# Changing a Nanobody's Contacts with a PsbP C-Terminal Domain-Containing Protein

The target is the PsbP C-terminal domain-containing protein from Flavobacterium.

Target sequence: MPLRFLFLAFIISFSAQAQISVSYSEKQDKTILFYKVKGIDSVKIPGKWDEDVRDLTKAFYLKKDDKHIAFRIDPKKKKYATDCLKSYVSDKTKSLKSWKYDLLSTDGSTYQLYKVTSERHPDFNQVAILACRGEYTYNIIAYGPADDAAKSQFLIDLFQQITP

Starting nanobody, numbered sequentially from its first residue: DVQLVESGGGLVQPGGSLRLSCAASESISDFIEMAWYRQGPGEQRELVAVILMVFYREYADSVKGRFTISRDNAKNMVYLLMSNLRPEDTAVYYCNRDERDPWGQGTQVTVSS

In silico complex, binder last:
Amino acid sequence: MPLRFLFLAFIISFSAQAQISVSYSEKQDKTILFYKVKGIDSVKIPGKWDEDVRDLTKAFYLKKDDKHIAFRIDPKKKKYATDCLKSYVSDKTKSLKSWKYDLLSTDGSTYQLYKVTSERHPDFNQVAILACRGEYTYNIIAYGPADDAAKSQFLIDLFQQITP
Amino acid sequence: DVQLVESGGGLVQPGGSLRLSCAASESISDFIEMAWYRQGPGEQRELVAVILMVFYREYADSVKGRFTISRDNAKNMVYLLMSNLRPEDTAVYYCNRDERDPWGQGTQVTVSS
């Protein structure tokens, strides 16, 4: 293990509260997202991502070049057990008065890709993946200036490359 | 459902300041809005300030430059810092997530001239 990678891992262990942190592995060319949440130790995503905004809970706000994402993985809730994707999507998209989720595409079983808009906040647009894979749910949002097609393709590619 | 408890209201003179707090009973760190609303005597509830994704903020024209919304997701808290208060800011203030949650009792702000 390279000394620089060990050095970064040491930096990550700062706080006793519900802490999350970000580091970059030059050897792997991956950004490592550290969770202090039961069931998830770390998540690796390709490339070098910087923190866009610090959130001290379970979400990462990341930027790389002109790409901006908000990234969250959670353990699958028991109420999603029988049909995780359907239940999760229903839970996430139901009960919102002014926010609309318009389905753009799906692989049928693992994820659904949405255009997310608000009539009260017409300038705030995003594309989101809502997914269930293995024992986890995923909510990954692309925001910022890129068009919907670019956001869509990027999110699909990212979701296919991340682990768990 | 998330239970929301507003606090920090009170009686202030014009030009004064208050900080309102909203405590949530469970995690509110999703990627949809948290917002402050207010309802004056005999009026409908109106949106005052919104925060999206912890960083994108919007305000009603009547409060721009005077009010600041913020959130602390680790504490499940949302705040409204109000400065240079005016009599027309007199209202009961509420927090909510796009009207998804049951409304709390609110917190009364009274600006007396």
């Amino acid at each position: 293990m390279p000394l620089r990678f060990l050095f970064l891992a040491f930096i990550i262990s700062f706080s006793a509260q519900a802490q999350i942190s970000v580091s970059y592995s030059e050897k792997q060319d991956k950004t490592i997202l550290f969770y202090k949440v039961k069931g998830i130790d770390s998540v690796k995503i390709p490339g070098k991502w910087d923190e866009d905004v610090r959130d001290l809970t379970k979400a990462f706000y990341l930027k790389k070049d002109d790409k901006h994402i908000a990234f969250r993985i959670d353990p699958k809730k028991k109420k999603y057990a029988t049909d995780c994707l359907k239940s999760y999507v229903s839970d996430k998209t139901k009960s919102l008065k002014s926010w609309k989720y318009d389905l753009l595409s799906t692989d049928g079983s693992t994820y659904q890709l949405y255009k997310v808009t608000s009539e009260r906040h017409p300038d705030f647009n995003q594309v989101a993946i809502l997914a269930c894979r293995g024992e986890y749910t995923y909510n990954i949002i692309a925001y910022g200036p890129a068009d919907d097609a670019a956001k869509s393709q990027f999110l699909i590619d990212l979701f296919q490359q991340i682990t768990p | 459902d998330v239970q929301l408890v507003e606090s920090g209201g009170g009686l202030v003179q014009p030009g004064g300041s208050l900080r309102l707090s909203c405590a949530a009973s469970e995690s509110i760190s999703d990627f949809i809005e948290m917002a402050w609303y207010r309802q004056g005597p005999g009026e409908q509830r109106e949106l005052v300030a919104v925060i999206l994704m912890v960083f994108y903020r919007e305000y009603a024209d009547s409060v721009k430059g005077r009010f600041t919304i913020s959130r602390d997701n680790a504490k499940n808290m949302v705040y409204l810092l109000m400065s240079n208060l005016r009599p027309e800011d007199t209202a009961v203030y509420y927090c909510n997530r796009d009207e998804r949650d049951p409304w709390g009792q609110g917190t009364q702000v009274t600006v007396s001239s």

Every structure and every outcome below was computed; none was measured in an assay.

1. The first candidate made two changes to the starting design, the first incumbent: F31D + D98F. Phe31, in the nanobody's CDR1, had lain against the target's Ala59, Ala70, Arg72, Asn139 and Ile141. Asp98, in CDR3, had formed a salt bridge with the target's Arg120 and hydrogen bonds with Ser98 and the backbone of Lys97, Ser98 and Trp99. Together the changes were predicted to impair binding greatly. The model gave no reliable placement, so no new contacts can be read. An acid is probably a poor substitute for an aromatic ring beside Ala59, Ala70 and Ile141, but the two effects cannot be separated. The incumbent stayed.

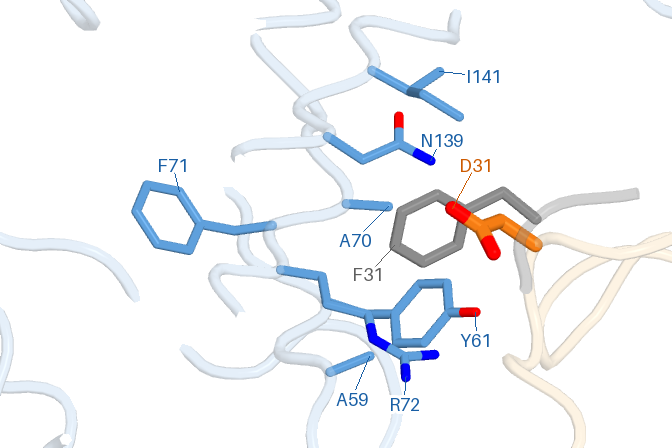
F31D, with the old side chain in gray, the new one in orange and target residues in blue, including Ala59, Ala70 and Ile141; the variant is laid onto the earlier design's pose. Throughout, dashed lines are the polar contacts of just the one model drawn; the text follows the consensus of the predictions, so the two can differ.

2. The next candidate carried L52Y + E58N, both in CDR2. Leu52 had rested against the target's Trp99, His121 and Phe124, while Glu58 had touched and hydrogen-bonded to His121. The pair was predicted to strengthen binding, and both changes were carried forward in a new incumbent. Tyr52 kept Leu52's contacts and added Gln126, including a hydrogen bond; Asn58 hydrogen-bonded to the backbone of Arg120. Nearby, the binder's Asp30 gained salt bridges with Lys58 and Arg72, though Phe31 lost several contacts. Tyrosine offers both a ring and a hydroxyl, which probably suits this mixed surface. How much each change contributed was still open.

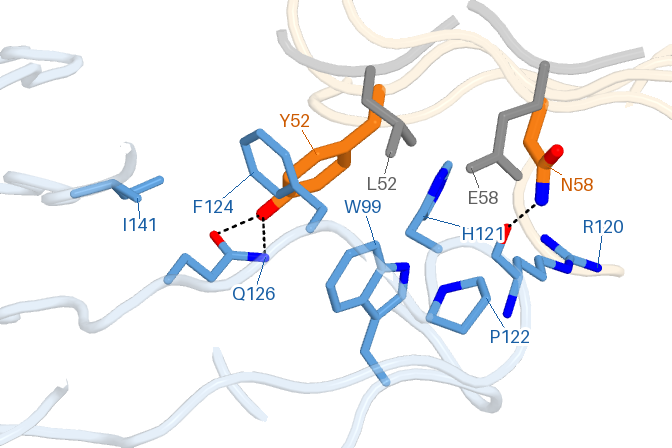
L52Y + E58N beside target residues Trp99, Arg120, His121, Phe124 and Gln126.

3. D98N returned to CDR3. In the incumbent, Asp98 touched the target's Leu96, Ser98 and Arg120, hydrogen-bonded to Ser98 and to the backbone of Lys97 and Ser98, and held a salt bridge with Arg120. The change was computed to be unfavorable. Asn98 kept hydrogen bonds to Ser98 and Arg120 but touched less of the surface, and the binder's Glu33 also lost its salt bridge with Arg120. Asparagine is close to aspartate in size but neutral, so the missing charge may be part of the cost. The incumbent was kept.

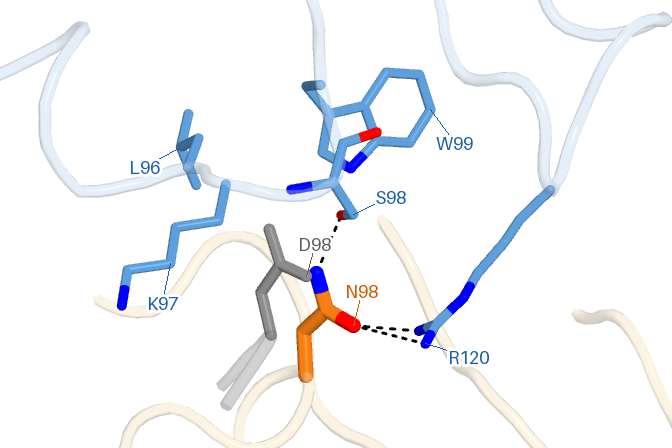
D98N beside target residues Leu96, Lys97, Ser98, Trp99 and Arg120.

4. D98T tried a different neutral side chain in place of the same Asp98, with its salt bridge to Arg120 and its hydrogen bonds around Ser98. Predicted affinity was essentially unchanged, so the incumbent remained. Thr98 touched only Arg120. Elsewhere, Asn58 gained a hydrogen bond to His121, while Tyr37, a framework residue, lost one to Arg120. The contacts do not explain why so large a local loss cost so little. The result also shows that loss of charge alone cannot account for the asparagine outcome.

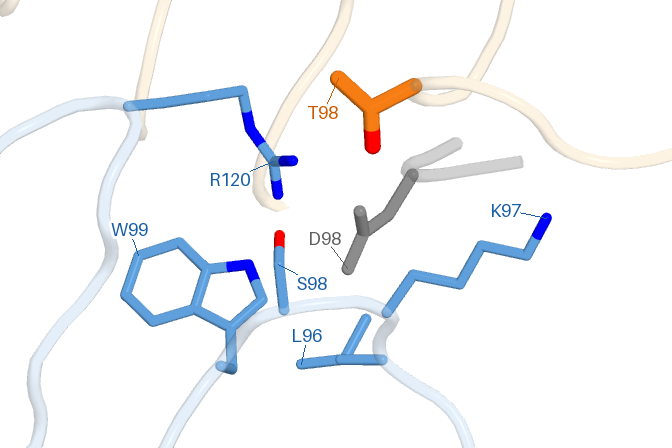
D98T beside target residues Leu96, Lys97, Ser98, Trp99 and Arg120.

5. With D98G, the Asp98 side chain and all of its contacts with Leu96, Ser98 and Arg120 were removed. This was predicted to weaken binding, and the incumbent stood. Gly98 only grazed the target's Lys97. The binder's Ile32 reached Leu96 and Glu33 found a hydrogen bond to Ser98, but Glu33 lost its salt bridge with Arg120 and its hydrogen bond to His121. Glycine has no side chain with which to span the gap, a likely reason for the decline.

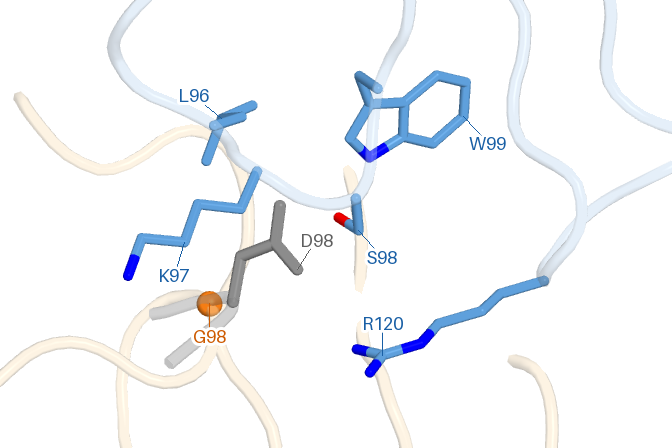
D98G beside target residues Leu96, Lys97, Ser98, Trp99 and Arg120.

6. D98W put a large aromatic ring where Asp98 had met Leu96, Ser98 and Arg120. The predicted affinity decreased sharply, and the incumbent was retained. The model could not settle on a dependable placement, so the new contacts are unknown. Tryptophan is far bulkier than aspartate, and a site occupied by a small side chain may not accommodate it.

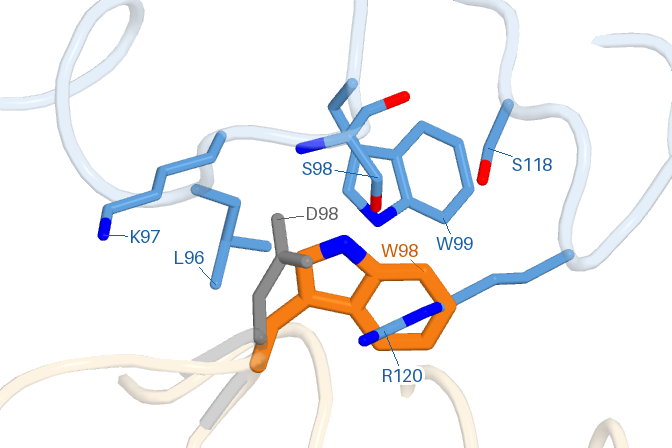
D98W near target residues Leu96, Ser98, Trp99 and Arg120, with the variant laid onto the earlier design's pose.

7. Y52L restored the original leucine while leaving Asn58 in place. Tyr52 had been lying against the target's Trp99, His121, Phe124 and Gln126, with a hydrogen bond to Gln126. The reversal was predicted to impair binding, so Tyr52 stayed. Leu52 kept the first three contacts but lost Gln126, and Asn58 lost its hydrogen bond to the backbone of Arg120. Leucine has no polar group to offer Gln126, which probably matters. This candidate indicates that Tyr52 contributed to the earlier gain; the share due to Asn58 remains unresolved.

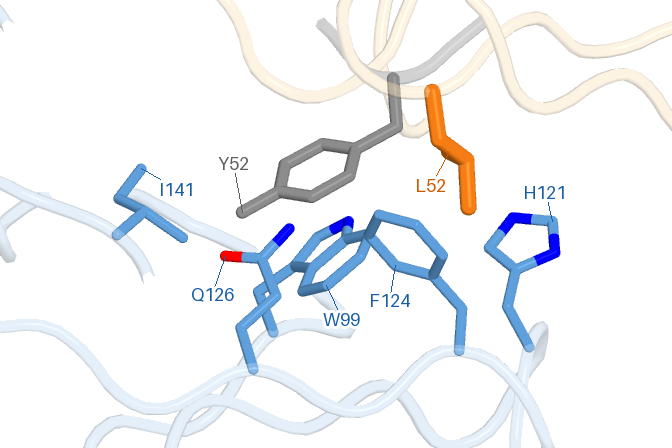
Y52L beside target residues Trp99, His121, Phe124 and Gln126.

8. V54Y enlarged a CDR2 side chain. Val54 had nestled against the target's Val53 and Tyr61. The change was computed to be unfavorable, and the incumbent was unchanged. Tyr54 actually met more residues: Tyr61, Ala70, Phe124, Gln126 and Tyr143. At the same time, Tyr52 exchanged its hydrogen bond to Gln126 for one to His121, and Asp30 exchanged its salt bridge with Lys58 for one with Lys92. The bulkier ring may have disturbed its neighbors, so that added contact brought no predicted benefit.

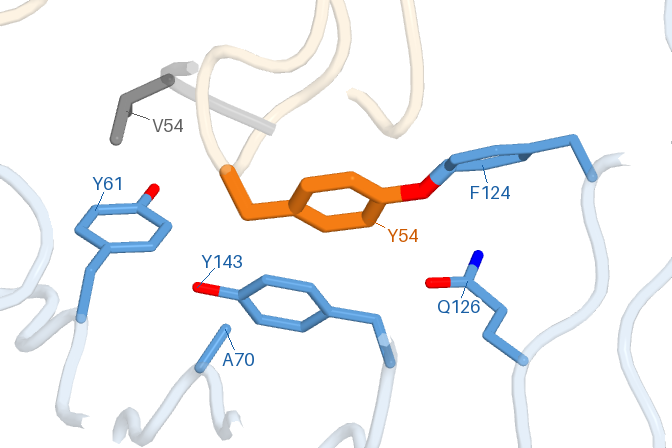
V54Y beside target residues Tyr61, Ala70, Phe124, Gln126 and Tyr143, with the old binder laid onto the new pose.

9. V54S replaced the same valine, and its contacts with Val53 and Tyr61, with a small polar residue. Binding was predicted to be greatly weakened, leaving the incumbent in place. The whole binder shifted in the model. Ser54 made only slight contact with Tyr61, Ala70 and Tyr143, and Asp30 lost its salt bridges with Lys58 and Arg72 while gaining one with Lys92. Serine brings less nonpolar surface than valine, a plausible cause.

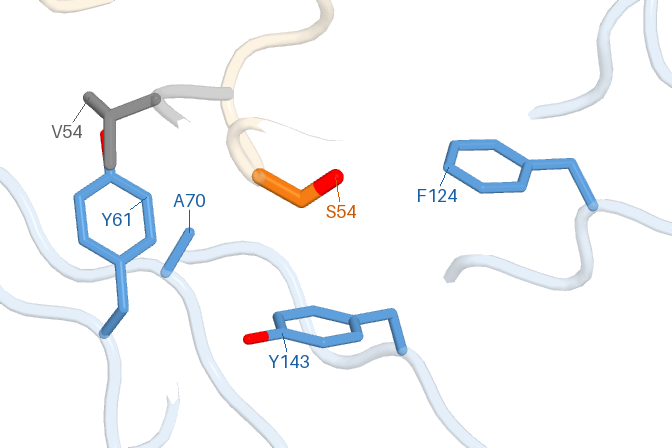
V54S beside target residues Tyr61, Ala70, Phe124 and Tyr143, with the old binder laid onto the new pose.

10. V54T offered a closer match in size to Val54, which had sat against Val53 and Tyr61. It, too, was predicted to impair binding by a wide margin, and valine was retained. The modelled pose moved again, and Thr54 touched Tyr143 alone. Because threonine is nearly as large as valine but carries a hydroxyl, polarity is a likelier culprit here than size.

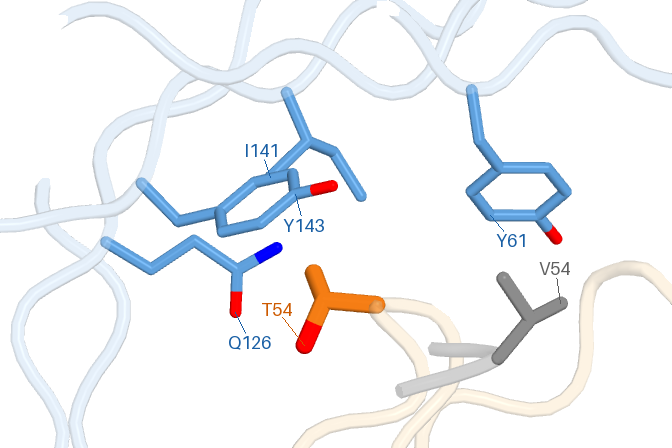
V54T beside target residues Tyr61, Gln126, Ile141 and Tyr143, with the old binder laid onto the new pose.

11. Y56S + R97G joined a CDR2 change to a CDR3 change. Tyr56 had lain against the target's His121 and Phe124; Arg97 had made only marginal contact with Leu96. The combination was computed to be strongly unfavorable, and neither change was kept. Neither new residue held a steady contact. Met53 also lost Phe124, and Asp98 lost its hydrogen bond to the backbone of Lys97. Serine is probably too small and polar to replace the tyrosine ring, but the pair leaves the blame undivided.

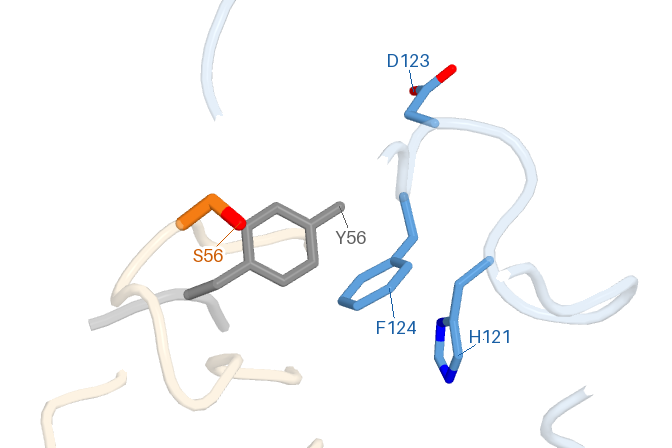
Y56S beside target residues His121, Asp123 and Phe124.

12. I32V trimmed a CDR1 side chain that had lightly touched the target's Leu96 and Ile141. Predicted affinity decreased, and Ile32 stayed. Val32 retained a light touch on Leu96 but no longer reached Ile141. Valine is one carbon smaller than isoleucine, so a little nonpolar contact was probably lost.

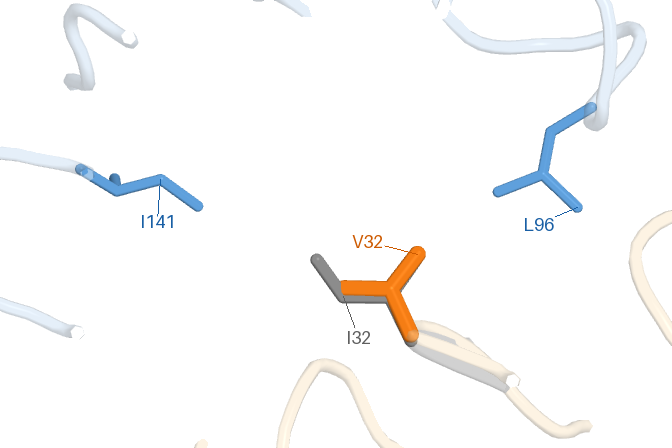
I32V beside target residues Leu96 and Ile141.

13. Y52F removed only the hydroxyl from Tyr52, the residue that lay against Trp99, His121, Phe124 and Gln126 and hydrogen-bonded to the last. It was predicted to weaken binding, so the incumbent held. Phe52 preserved the contacts with Trp99, His121 and Phe124 but lost Gln126 altogether. Since the aromatic ring was still there, the hydroxyl's polar contact is the probable difference, in agreement with the leucine result.

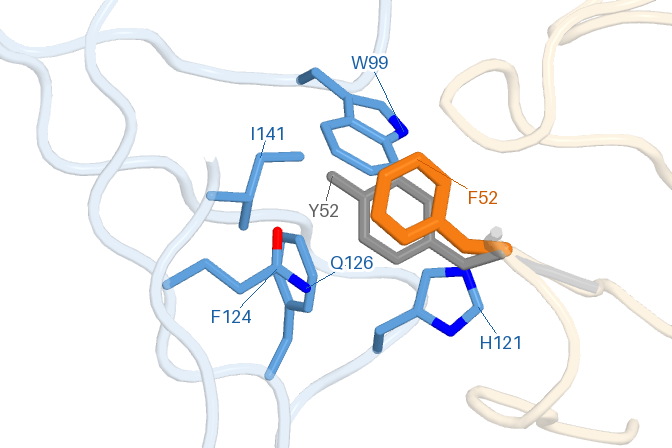
Y52F beside target residues Trp99, His121, Phe124 and Gln126.

14. F55L altered another CDR2 position, where Phe55 had lain against the target's Val53, Tyr61, Phe124 and Tyr143. The candidate was computed to be unfavorable and was set aside. Leu55 kept only Val53 and Tyr143. Tyr56 gained contact with Tyr143, but Met53 lost Ala70 and Asp30 lost its salt bridge with Lys58. Leucine lacks the broad aromatic face of phenylalanine, which may explain the narrower contact.

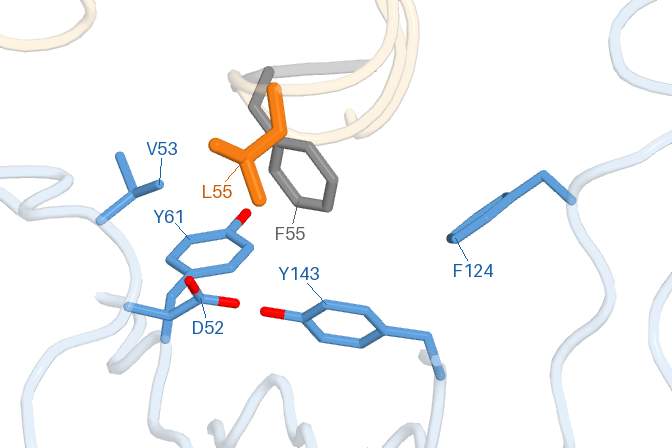
F55L beside target residues Val53, Tyr61, Phe124 and Tyr143.

15. Y56V revisited Tyr56 and its contacts with His121 and Phe124, this time alone. The change was predicted to improve binding, and Val56 entered the new incumbent alongside Tyr52 and Asn58. Val56 touched the same two target residues, and Val50 gained contact with Arg120. So small a difference in contacts does not really explain the gain, though it suggests that a compact nonpolar side chain is sufficient here.

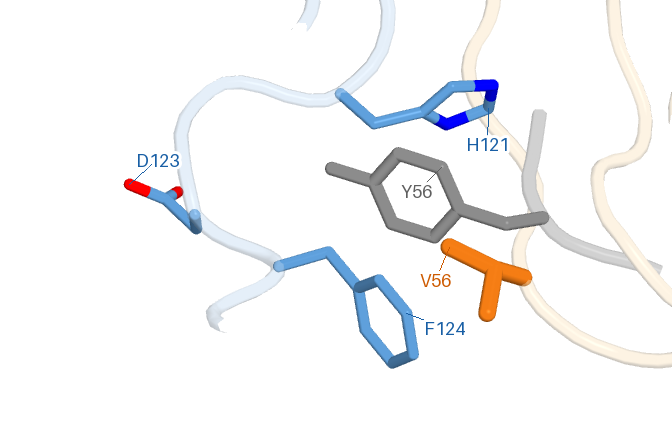
Y56V beside target residues His121, Asp123 and Phe124.

16. N58Y + R100G changed CDR2 and CDR3 together. Asn58 had hydrogen-bonded to the backbone of Arg120. Arg100 had hydrogen-bonded to the backbone of Lys94 and Ser95 and touched Ser95 and Leu96. The pair was predicted to weaken binding severely, and the incumbent survived. The pose shifted, Tyr58 found no steady partner, and Gly100 just brushed Lys97. Phe31 gained Ala70, Asn139 and Ile141, evidently without making up the loss. Glycine cannot supply arginine's side-chain hydrogen bonds, but the separate costs are unknown.

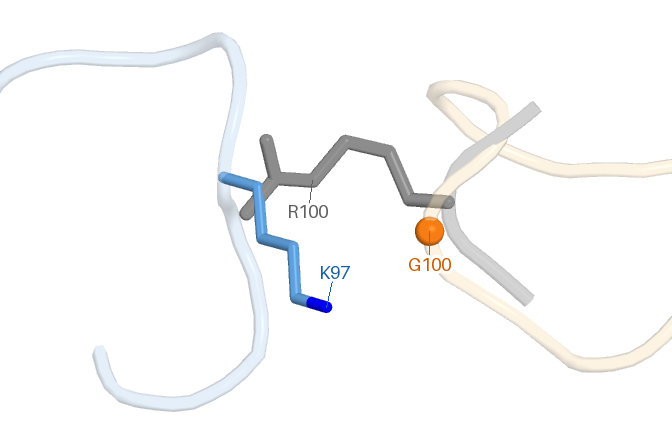
R100G beside target residue Lys97, with the old binder laid onto the new pose.

17. E33D shortened an acidic CDR1 side chain. Glu33 had hydrogen-bonded to the target's Trp99 and His121, lain against Trp99 and formed a salt bridge with Arg120. Binding was predicted to improve, and Asp33 was carried forward in a new incumbent. Asp33 kept all of those interactions and added contact with Ser98. The pose shifted, bringing Asp30 a hydrogen bond to Tyr61 but also placing it near the like-charged Asp55. Keeping the negative charge opposite Arg120 probably helps, but the contacts do not clearly show why the shorter acid is favored.

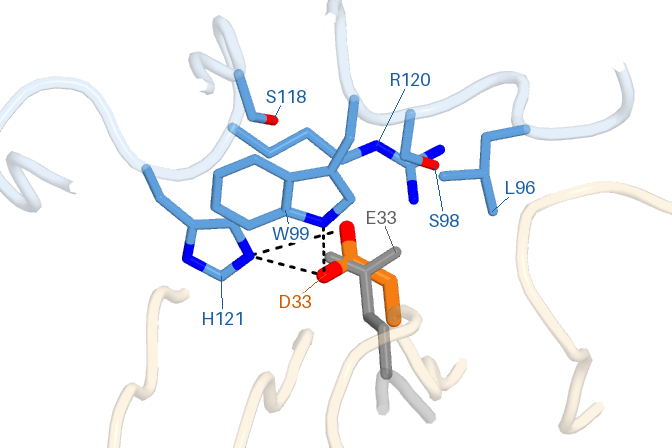
E33D beside target residues Leu96, Ser98, Trp99, Arg120 and His121.

18. F55Y added a hydroxyl to Phe55, which had lain against Val53, Tyr61, Phe124 and Tyr143. This was computed to be unfavorable, and phenylalanine was kept. Tyr55 held on to Val53, Tyr61 and Tyr143 and even gained a hydrogen bond to Tyr143, but it lost Phe124. The added polarity may suit this largely nonpolar, aromatic setting poorly.

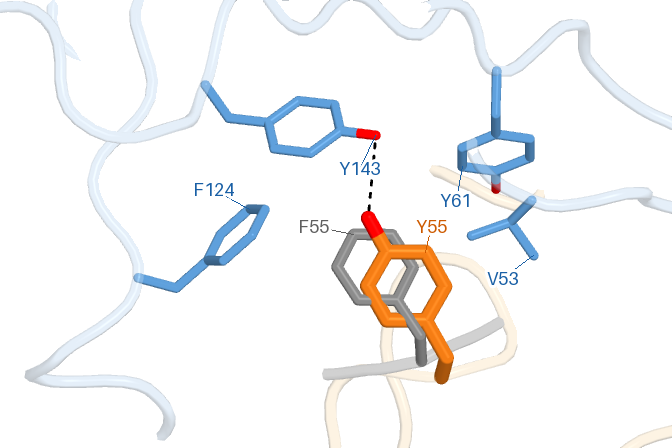
F55Y beside target residues Val53, Tyr61, Phe124 and Tyr143.

The overall best was therefore the candidate from paragraph 17, which carries L52Y + E58N + Y56V + E33D and is predicted to bind much more strongly than the starting design.

Best design: DVQLVESGGGLVQPGGSLRLSCAASESISDFIDMAWYRQGPGEQRELVAVIYMVFVRNYADSVKGRFTISRDNAKNMVYLLMSNLRPEDTAVYYCNRDERDPWGQGTQVTVSS

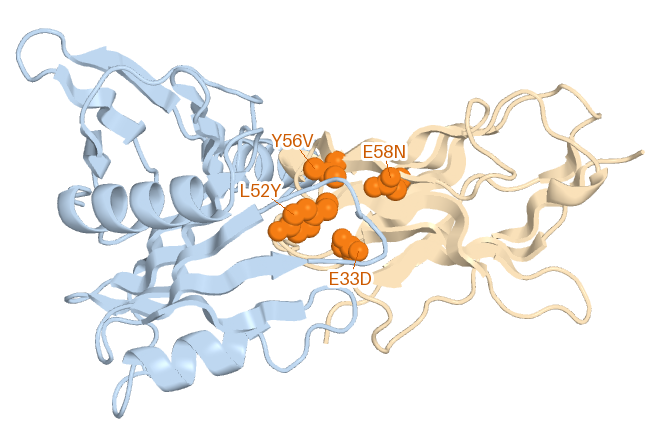
The whole complex, with the target in pale blue, the binder in pale orange and the side chains that differ from the start shown as orange spheres.

What this target wants from a binder, according to the predictions, is a CDR2 that is mostly nonpolar with one well-placed polar group. Position 52 favors tyrosine, whose ring meets Trp99, His121 and Phe124 while its hydroxyl accompanies contact with Gln126; both leucine and phenylalanine fared worse. Position 54 favors valine: serine and threonine were heavily penalized, and tyrosine was also worse despite touching more residues. Position 55 favors phenylalanine over leucine or tyrosine. At position 56, compact valine is preferred to tyrosine, while serine is doubtful, having been tried only together with another change.

In CDR1, the predictions favor a short acid at position 33, facing Arg120, Trp99 and His121, and isoleucine rather than valine at position 32. Phe31 lies against a largely nonpolar patch, and an acid there looks unwise, although it was tested only in a pair.

In CDR3, position 98 accepts aspartate or threonine about equally, while asparagine, glycine and especially tryptophan are disfavored, so no simple rule of charge covers it. Asn58 and Arg100 both make hydrogen bonds worth keeping, but their individual value was never isolated. The broader lesson is to avoid polar groups at position 54, to avoid bulk at positions 54 and 98, and not to assume that more contacts mean stronger predicted binding.